# Designing a nanobody against a STAS/SEC14 domain-containing protein

The target is a STAS/SEC14 domain-containing protein from unclassified Thalassotalea.

Target sequence: MSTDDFHICSTSDVLLLTFDEDWALDGYKNRFGESLLEHAKEFNDKKWAVIDDISNWPIKIPEEMEMCNELATRCVEKGFRHCAVCGQEYAISKWMMNKVIPNKVEIAYFDSLSEAKNWLSSLGYNTNFQ

Starting nanobody, numbered sequentially rather than by an antibody scheme: EVQLVESGGGLVQPGGSLRLSCAASGRTESTLLVGWYRQAPGKGRELVAGIIVFAGYPGYADSVKGRFTISRDNAKNTLYLQMNSLRPEDTAVYYCAFLVLRVSGGRRRRIRYWGQGTLVTVSS

Structure prediction before any mutation:
Amino acid sequence: MSTDDFHICSTSDVLLLTFDEDWALDGYKNRFGESLLEHAKEFNDKKWAVIDDISNWPIKIPEEMEMCNELATRCVEKGFRHCAVCGQEYAISKWMMNKVIPNKVEIAYFDSLSEAKNWLSSLGYNTNFQ
Amino acid sequence: EVQLVESGGGLVQPGGSLRLSCAASGRTESTLLVGWYRQAPGKGRELVAGIIVFAGYPGYADSVKGRFTISRDNAKNTLYLQMNSLRPEDTAVYYCAFLVLRVSGGRRRRIRYWGQGTLVTVSS
Repeated sequence: MSTDDFHICSTSDVLLLTFDEDWALDGYKNRFGESLLEHAKEFNDKKWAVIDDISNWPIKIPEEMEMCNELATRCVEKGFRHCAVCGQEYAISKWMMNKVIPNKVEIAYFDSLSEAKNWLSSLGYNTNFQ
Repeated sequence: EVQLVESGGGLVQPGGSLRLSCAASGRTESTLLVGWYRQAPGKGRELVAGIIVFAGYPGYADSVKGRFTISRDNAKNTLYLQMNSLRPEDTAVYYCAFLVLRVSGGRRRRIRYWGQGTLVTVSS
């Protein structure tokens, strides 16, 4: 059990999100959203960013997309401003991410984690994960 | 439980066109995504074009946008990929895929079914 189907790593102002291949969205409703918002509290409403590794991200149904958008909107209220998406680029995943992430968040897509880190670092974020 | 059969591959000169077909059979109710993937020698499999079924939205990889068109004939349960202005870098085995939502024991599972592939070679 203890094996959540997602992982969140943090720096002083960035969260790195990764998902297991068998990740179930039902767990997303109950555990991921709560964990994400708990991490966001540690940023004290200052500007923060996400690296979203969507390599194993499941294709979502409309209900799931609405839930993701609501969560992201709450994150914006807490200072979420930049999203670097990485992993194998899928035209469909890009479409879904653009629908889920609010307009106040600048989103960019990268082939690799290193490129995503470089982008956020160039914007002043701390991308040194342990 | 879902079977996918691709056809339409072959050898074509640069600038030419091909139309791929994917005939689907079996339990395809609750399909979330239908799409075409390709795998060039020594490379990973990449999505070329897909349709989000509930939205009717077709998405394309940047490398094929404007040249390839995905379409679907629901009556025939067949997915198509029209490939125009073909380039040598489009050479690959092309695979049809259906991503299907299954509910078993109260849990939702996403199962991807693949065809066996059809080879497209673009060479002068």

All structures and binding outcomes here are computed, not measured.

## The loops facing the target's Ile61 and Ile92

Round 1. What do Tyr57→Phe in CDR2 and Arg108→Ala in CDR3 do to the nanobody?

Result: Predicted affinity is much lower. Phe57 keeps tyrosine's packing against the target's Trp95. Arg108 only grazes the target's Asp26, Ile61 and Glu63, and alanine brushes Ala24 instead. Removing positive charge near acidic residues may hurt, but these small contact changes leave the loss largely unexplained.

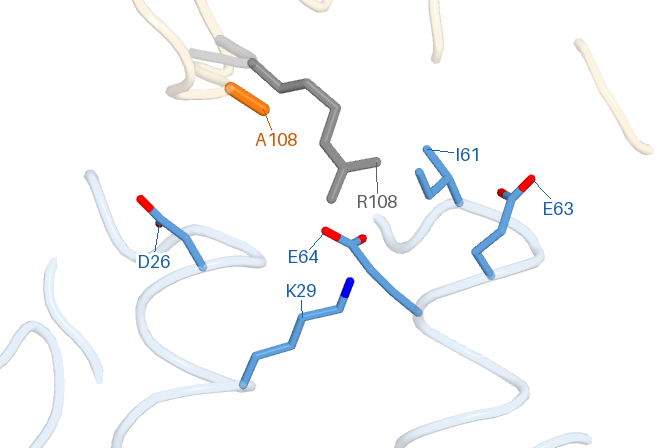
Arg108→Ala, with the old side chain gray, the new one orange, and target residues including Asp26, Ile61 and Glu63 blue. Throughout, dashed lines are the polar contacts of just the one model drawn; the description keeps to bonds found in a majority of the models.

Round 2. How do Leu33→Phe in CDR1 and Gly50→Ala in CDR2 fare?

Result: The pair is computed to be strongly unfavorable. Phe33 retains the target's Ile59 and Ile92, and Ala50 rests more firmly on Ile92 than glycine does. However, the binder's Ile52 and Phe54 both lose the target's Met96, suggesting that added bulk displaces neighbors.

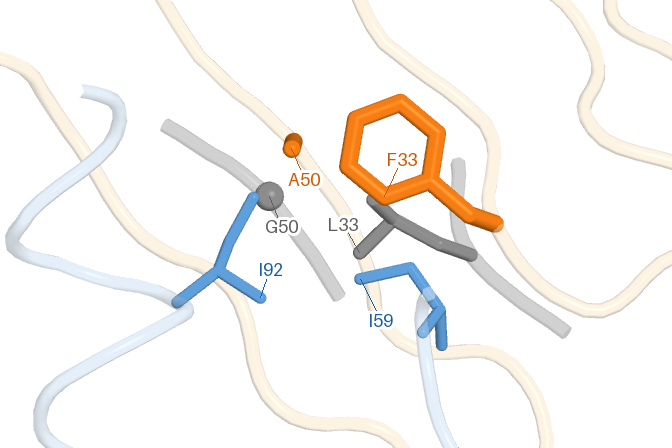
Leu33→Phe and Gly50→Ala beside the target's Ile59 and Ile92.

Round 3. What follows from Leu33→Val with Ile52→Leu in CDR2?

Result: This design comes out ahead in the prediction and becomes the parent sequence. The shorter Val33 keeps the target's Ile59 but releases Ile92, which the binder's Tyr57 now reaches. Leu52 preserves contact with the target's Ile92, Trp95 and Met96. The hydrophobic side chains may fit together better, though neither mutation is tested alone.

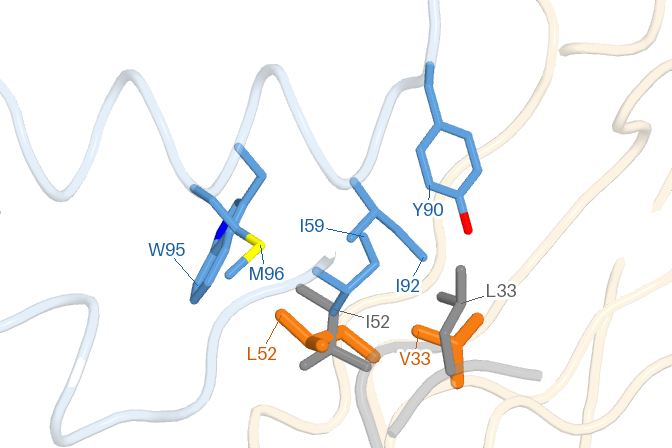
Ile52→Leu and Leu33→Val with the target's Ile59, Ile92, Trp95 and Met96.

Round 4. What happens with Tyr57→Ser and Arg108→Ser?

Result: The design is expected to be a much weaker binder. In the parent sequence, Arg108 lies against the target's Ile61 and forms salt bridges with Glu63 and Glu64. Short, neutral serine loses all of this. Ser57 still touches the target's Trp95 but gives up Ile92, so both mutations plausibly contribute.

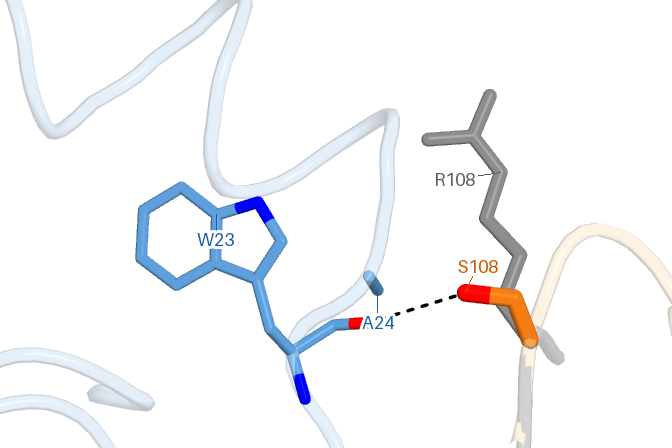
Arg108→Ser near the target's Trp23 and Ala24, with the old binder laid onto the new pose.

Round 5. And if Arg108→Ser accompanies Leu52→Ile?

Result: Predicted affinity is far lower. Ile52 contacts the same target residues as leucine. Ser108 hydrogen-bonds to the backbone of the target's Leu25, which seems a poor substitute for arginine's salt bridges and packing.

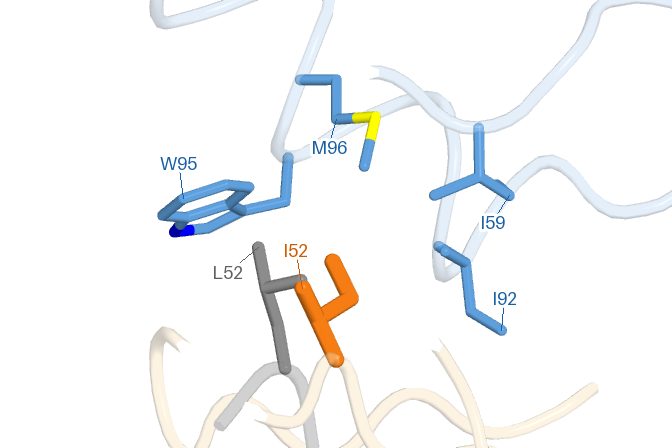
Leu52→Ile among the target's Ile59, Ile92, Trp95 and Met96.

## CDR1, CDR2 and the target's Pro62 and Trp95

Round 6. What is the effect of Leu32→Phe in CDR1 and Phe54→Ile in CDR2?

Result: The variant falls far behind in the prediction. In the parent sequence, Leu32 meets the target's Ile61, while Phe54 covers Pro62 and Met65. The variant has no reliably modelled binding position, so its contacts cannot be interpreted. Shape may matter here even when side chains stay hydrophobic.

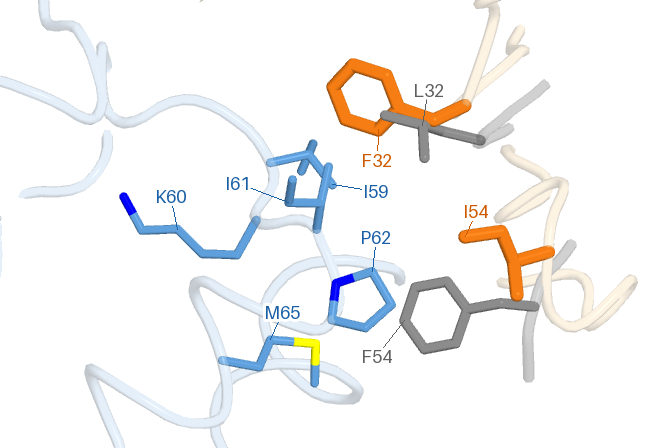
Phe54→Ile and Leu32→Phe near the target's Ile61, Pro62 and Met65.

Round 7. How does Leu32→Asp combine with Tyr57→Phe?

Result: The combination is computed to be highly unfavorable, and its placement on the target is again uncertain. Aspartate would bring a charge up to the target's nonpolar Ile61, a likely cost. Phe57 lacks only tyrosine's hydroxyl, but its effect cannot be separated.

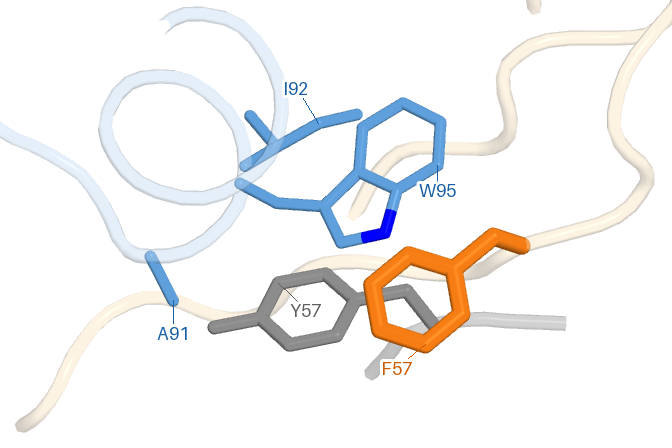
Tyr57→Phe with the target's Ala91, Ile92 and Trp95.

Round 8. What about Phe54→Tyr and Tyr57→Met?

Result: A weaker binder is expected. Tyr54 hydrogen-bonds to the backbone of the target's Lys60 and packs against Lys60, Ile61 and Pro62, but leaves Met65. Met57 holds the target's Trp95 and loses Ile92. The new polar contact apparently does not repay the hydrophobic ones surrendered.

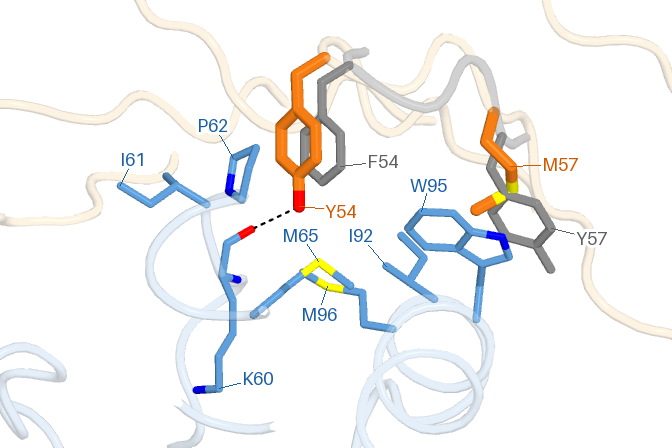
Phe54→Tyr and Tyr57→Met with the target's Lys60, Pro62, Met65, Ile92 and Trp95.

Round 9. Where do Leu52→Ile and Pro58→Lys, both in CDR2, lead?

Result: Predicted affinity is higher, and this becomes the parent sequence, with Val33 retained. Ile52 keeps the target's Ile92 and Trp95 but not Met96. The binder's framework Leu47 gains contact with Ile92 as Tyr57 loses it. Neither proline nor lysine at binder position 58 touches the target steadily, so the contacts do not explain the gain. Backbone freedom or added charge might help.

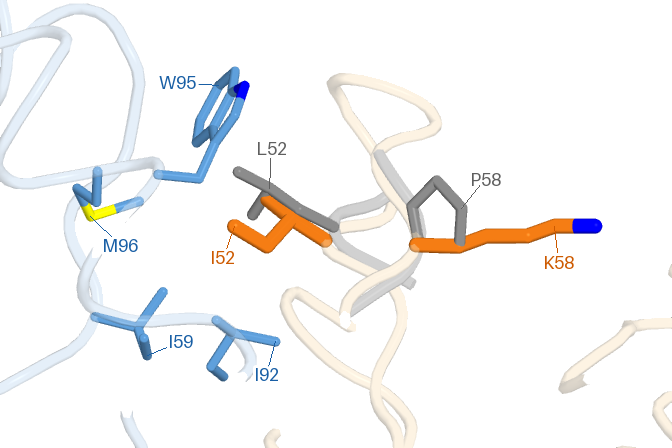
Leu52→Ile and Pro58→Lys, shown with the target's Ile59, Ile92, Trp95 and Met96.

Round 10. What does Phe54→Tyr do alongside Ile111→Thr in CDR3?

Result: The design comes out behind in the prediction. Tyr54 again trades the target's Met65 for Lys60 and Ile61, including the backbone hydrogen bond. Binder position 111 makes no lasting contact before or after. This points toward the tyrosine, although threonine could act indirectly.

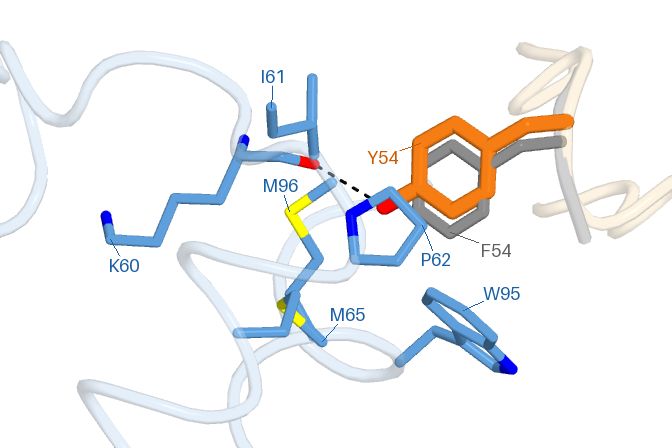
Phe54→Tyr beside the target's Lys60, Ile61, Pro62 and Met65.

## CDR3 and its neighbors along the target's Pro58 to Glu64

Round 11. How does the design respond to Leu99→Tyr and Arg107→Ile in CDR3?

Result: These mutations are computed to be unfavorable. Tyr99 sits on the target's Ile59 as leucine does, and binder position 107 remains peripheral, near the target's Asp26. The binder's Arg108 loses the target's Ile61 and its Glu64 salt bridge, suggesting a disturbed loop.

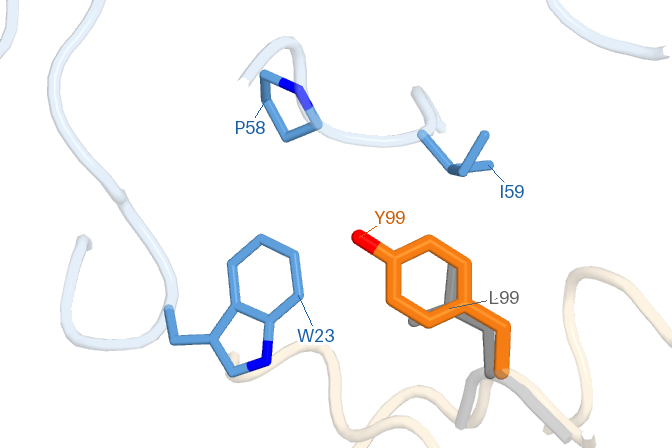
Leu99→Tyr with the target's Trp23, Pro58 and Ile59.

Round 12. What comes of Leu32→Met and Ala55→Ile in CDR2?

Result: Predicted affinity drops sharply. Met32 reaches the target's Ile59 as well as Ile61, and Ile55 stays on Trp95. Yet the binder's Val33, Leu47 and Phe54 lose the target's Ile92, Ala91 and Met65, respectively. The longer or bulkier side chains may shift the surfaces out of register.

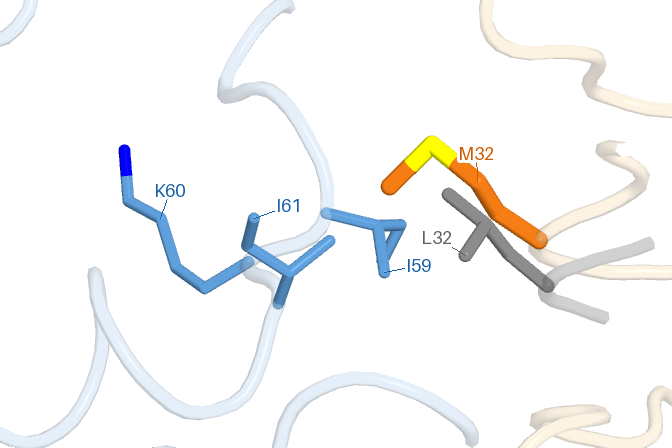
Leu32→Met beside the target's Ile59, Lys60 and Ile61.

Round 13. What happens with Phe54→Ser and Arg110→Lys in CDR3?

Result: This is expected to be a far weaker binder. Like arginine, Lys110 packs against the target's Pro58, hydrogen-bonds to the Ile59 backbone and pairs with Glu64. Ser54 loses the target's Met65 and hardly reaches Pro62, making the missing ring the likelier cause.

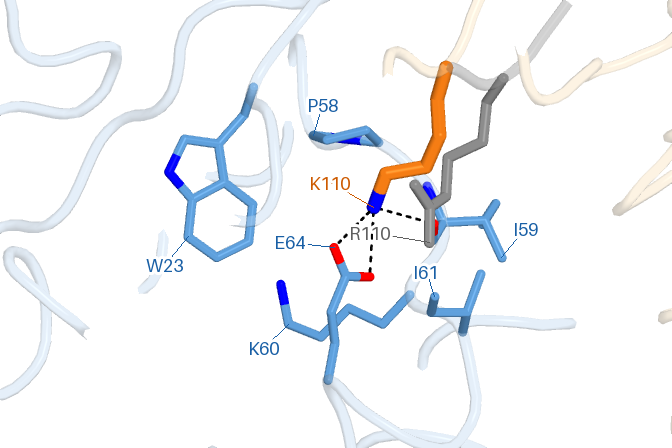
Arg110→Lys with the target's Pro58, Ile59 and Glu64.

Round 14. How do Leu101→Phe in CDR3 and Arg107→Ile compare with the parent sequence?

Result: They come out far behind in the prediction. Phe101 packs against the target's Ile61, which leucine only skims, while Ile107 has no stable contact. The binder's Val33 and Leu47 both lose the target's Ile92, and Leu47 also loses Ala91. A local gain may come at the expense of the wider fit.

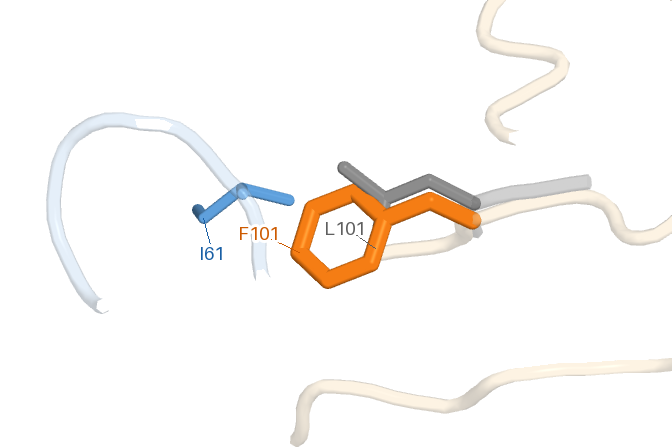
Leu101→Phe against the target's Ile61.

Round 15. What do Tyr57→His and Arg107→Gly change?

Result: Predicted affinity is lower. His57 stays on the target's Trp95 with a smaller, more polar ring, and Gly107 remains marginally near the target's Asp26. The binder's Arg108 slips off the target's Ile61, perhaps because glycine loosens the loop.

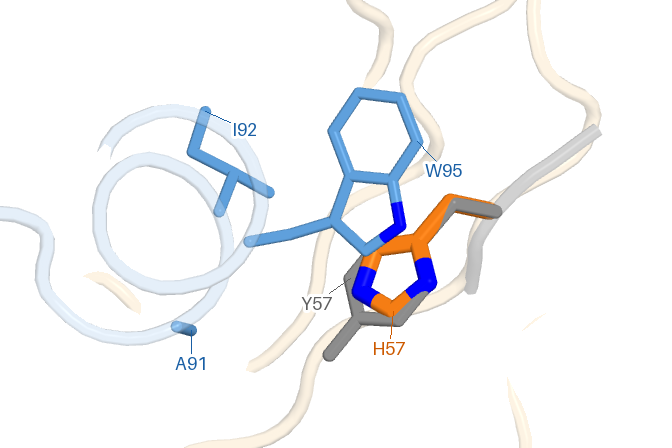
Tyr57→His with the target's Ala91, Ile92 and Trp95.

## The whole interface

The best design comes from round 9. It differs from the start by Leu33→Val and Pro58→Lys, is expected to be a much stronger binder, and has a confidently modelled interface.

Final sequence: EVQLVESGGGLVQPGGSLRLSCAASGRTESTLVVGWYRQAPGKGRELVAGIIVFAGYKGYADSVKGRFTISRDNAKNTLYLQMNSLRPEDTAVYYCAFLVLRVSGGRRRRIRYWGQGTLVTVSS

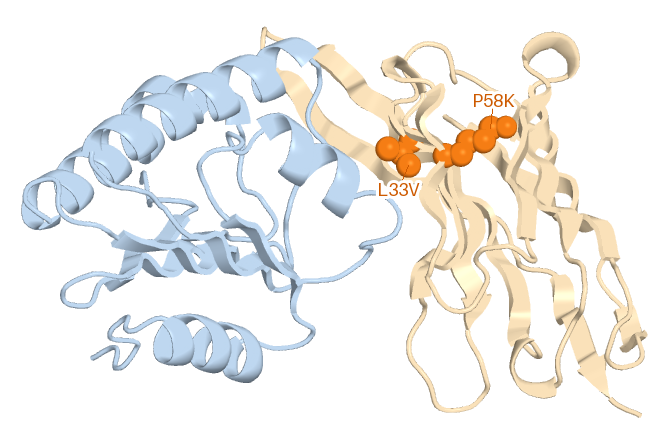
The final complex, with the target pale blue, the binder pale orange, and side chains that differ from the start as orange spheres.

Because mutations come in pairs, preferences at individual positions are inferences. The predictions favor compact aliphatic side chains over the target's Ile59, Ile61 and Ile92, supplied by the binder's Leu32, Val33, Leu47, Ile52 and Leu99. They favor the binder's Phe54 against the target's Pro62 and Met65, and a small Ala55 with an aromatic Tyr57 against Trp95.

The target's Glu63 and Glu64 appear to want long, positive side chains, provided by the binder's Arg108 and Arg110. The framework's Tyr37 also hydrogen-bonds to the target's Glu89, though that position is untested.

The predictions argue against extra bulk in the hydrophobic patch, a charge at binder position 32, polar replacements for Phe54, and removal of Arg107 or Arg108. They favor keeping the existing fit over adding a contact that displaces others.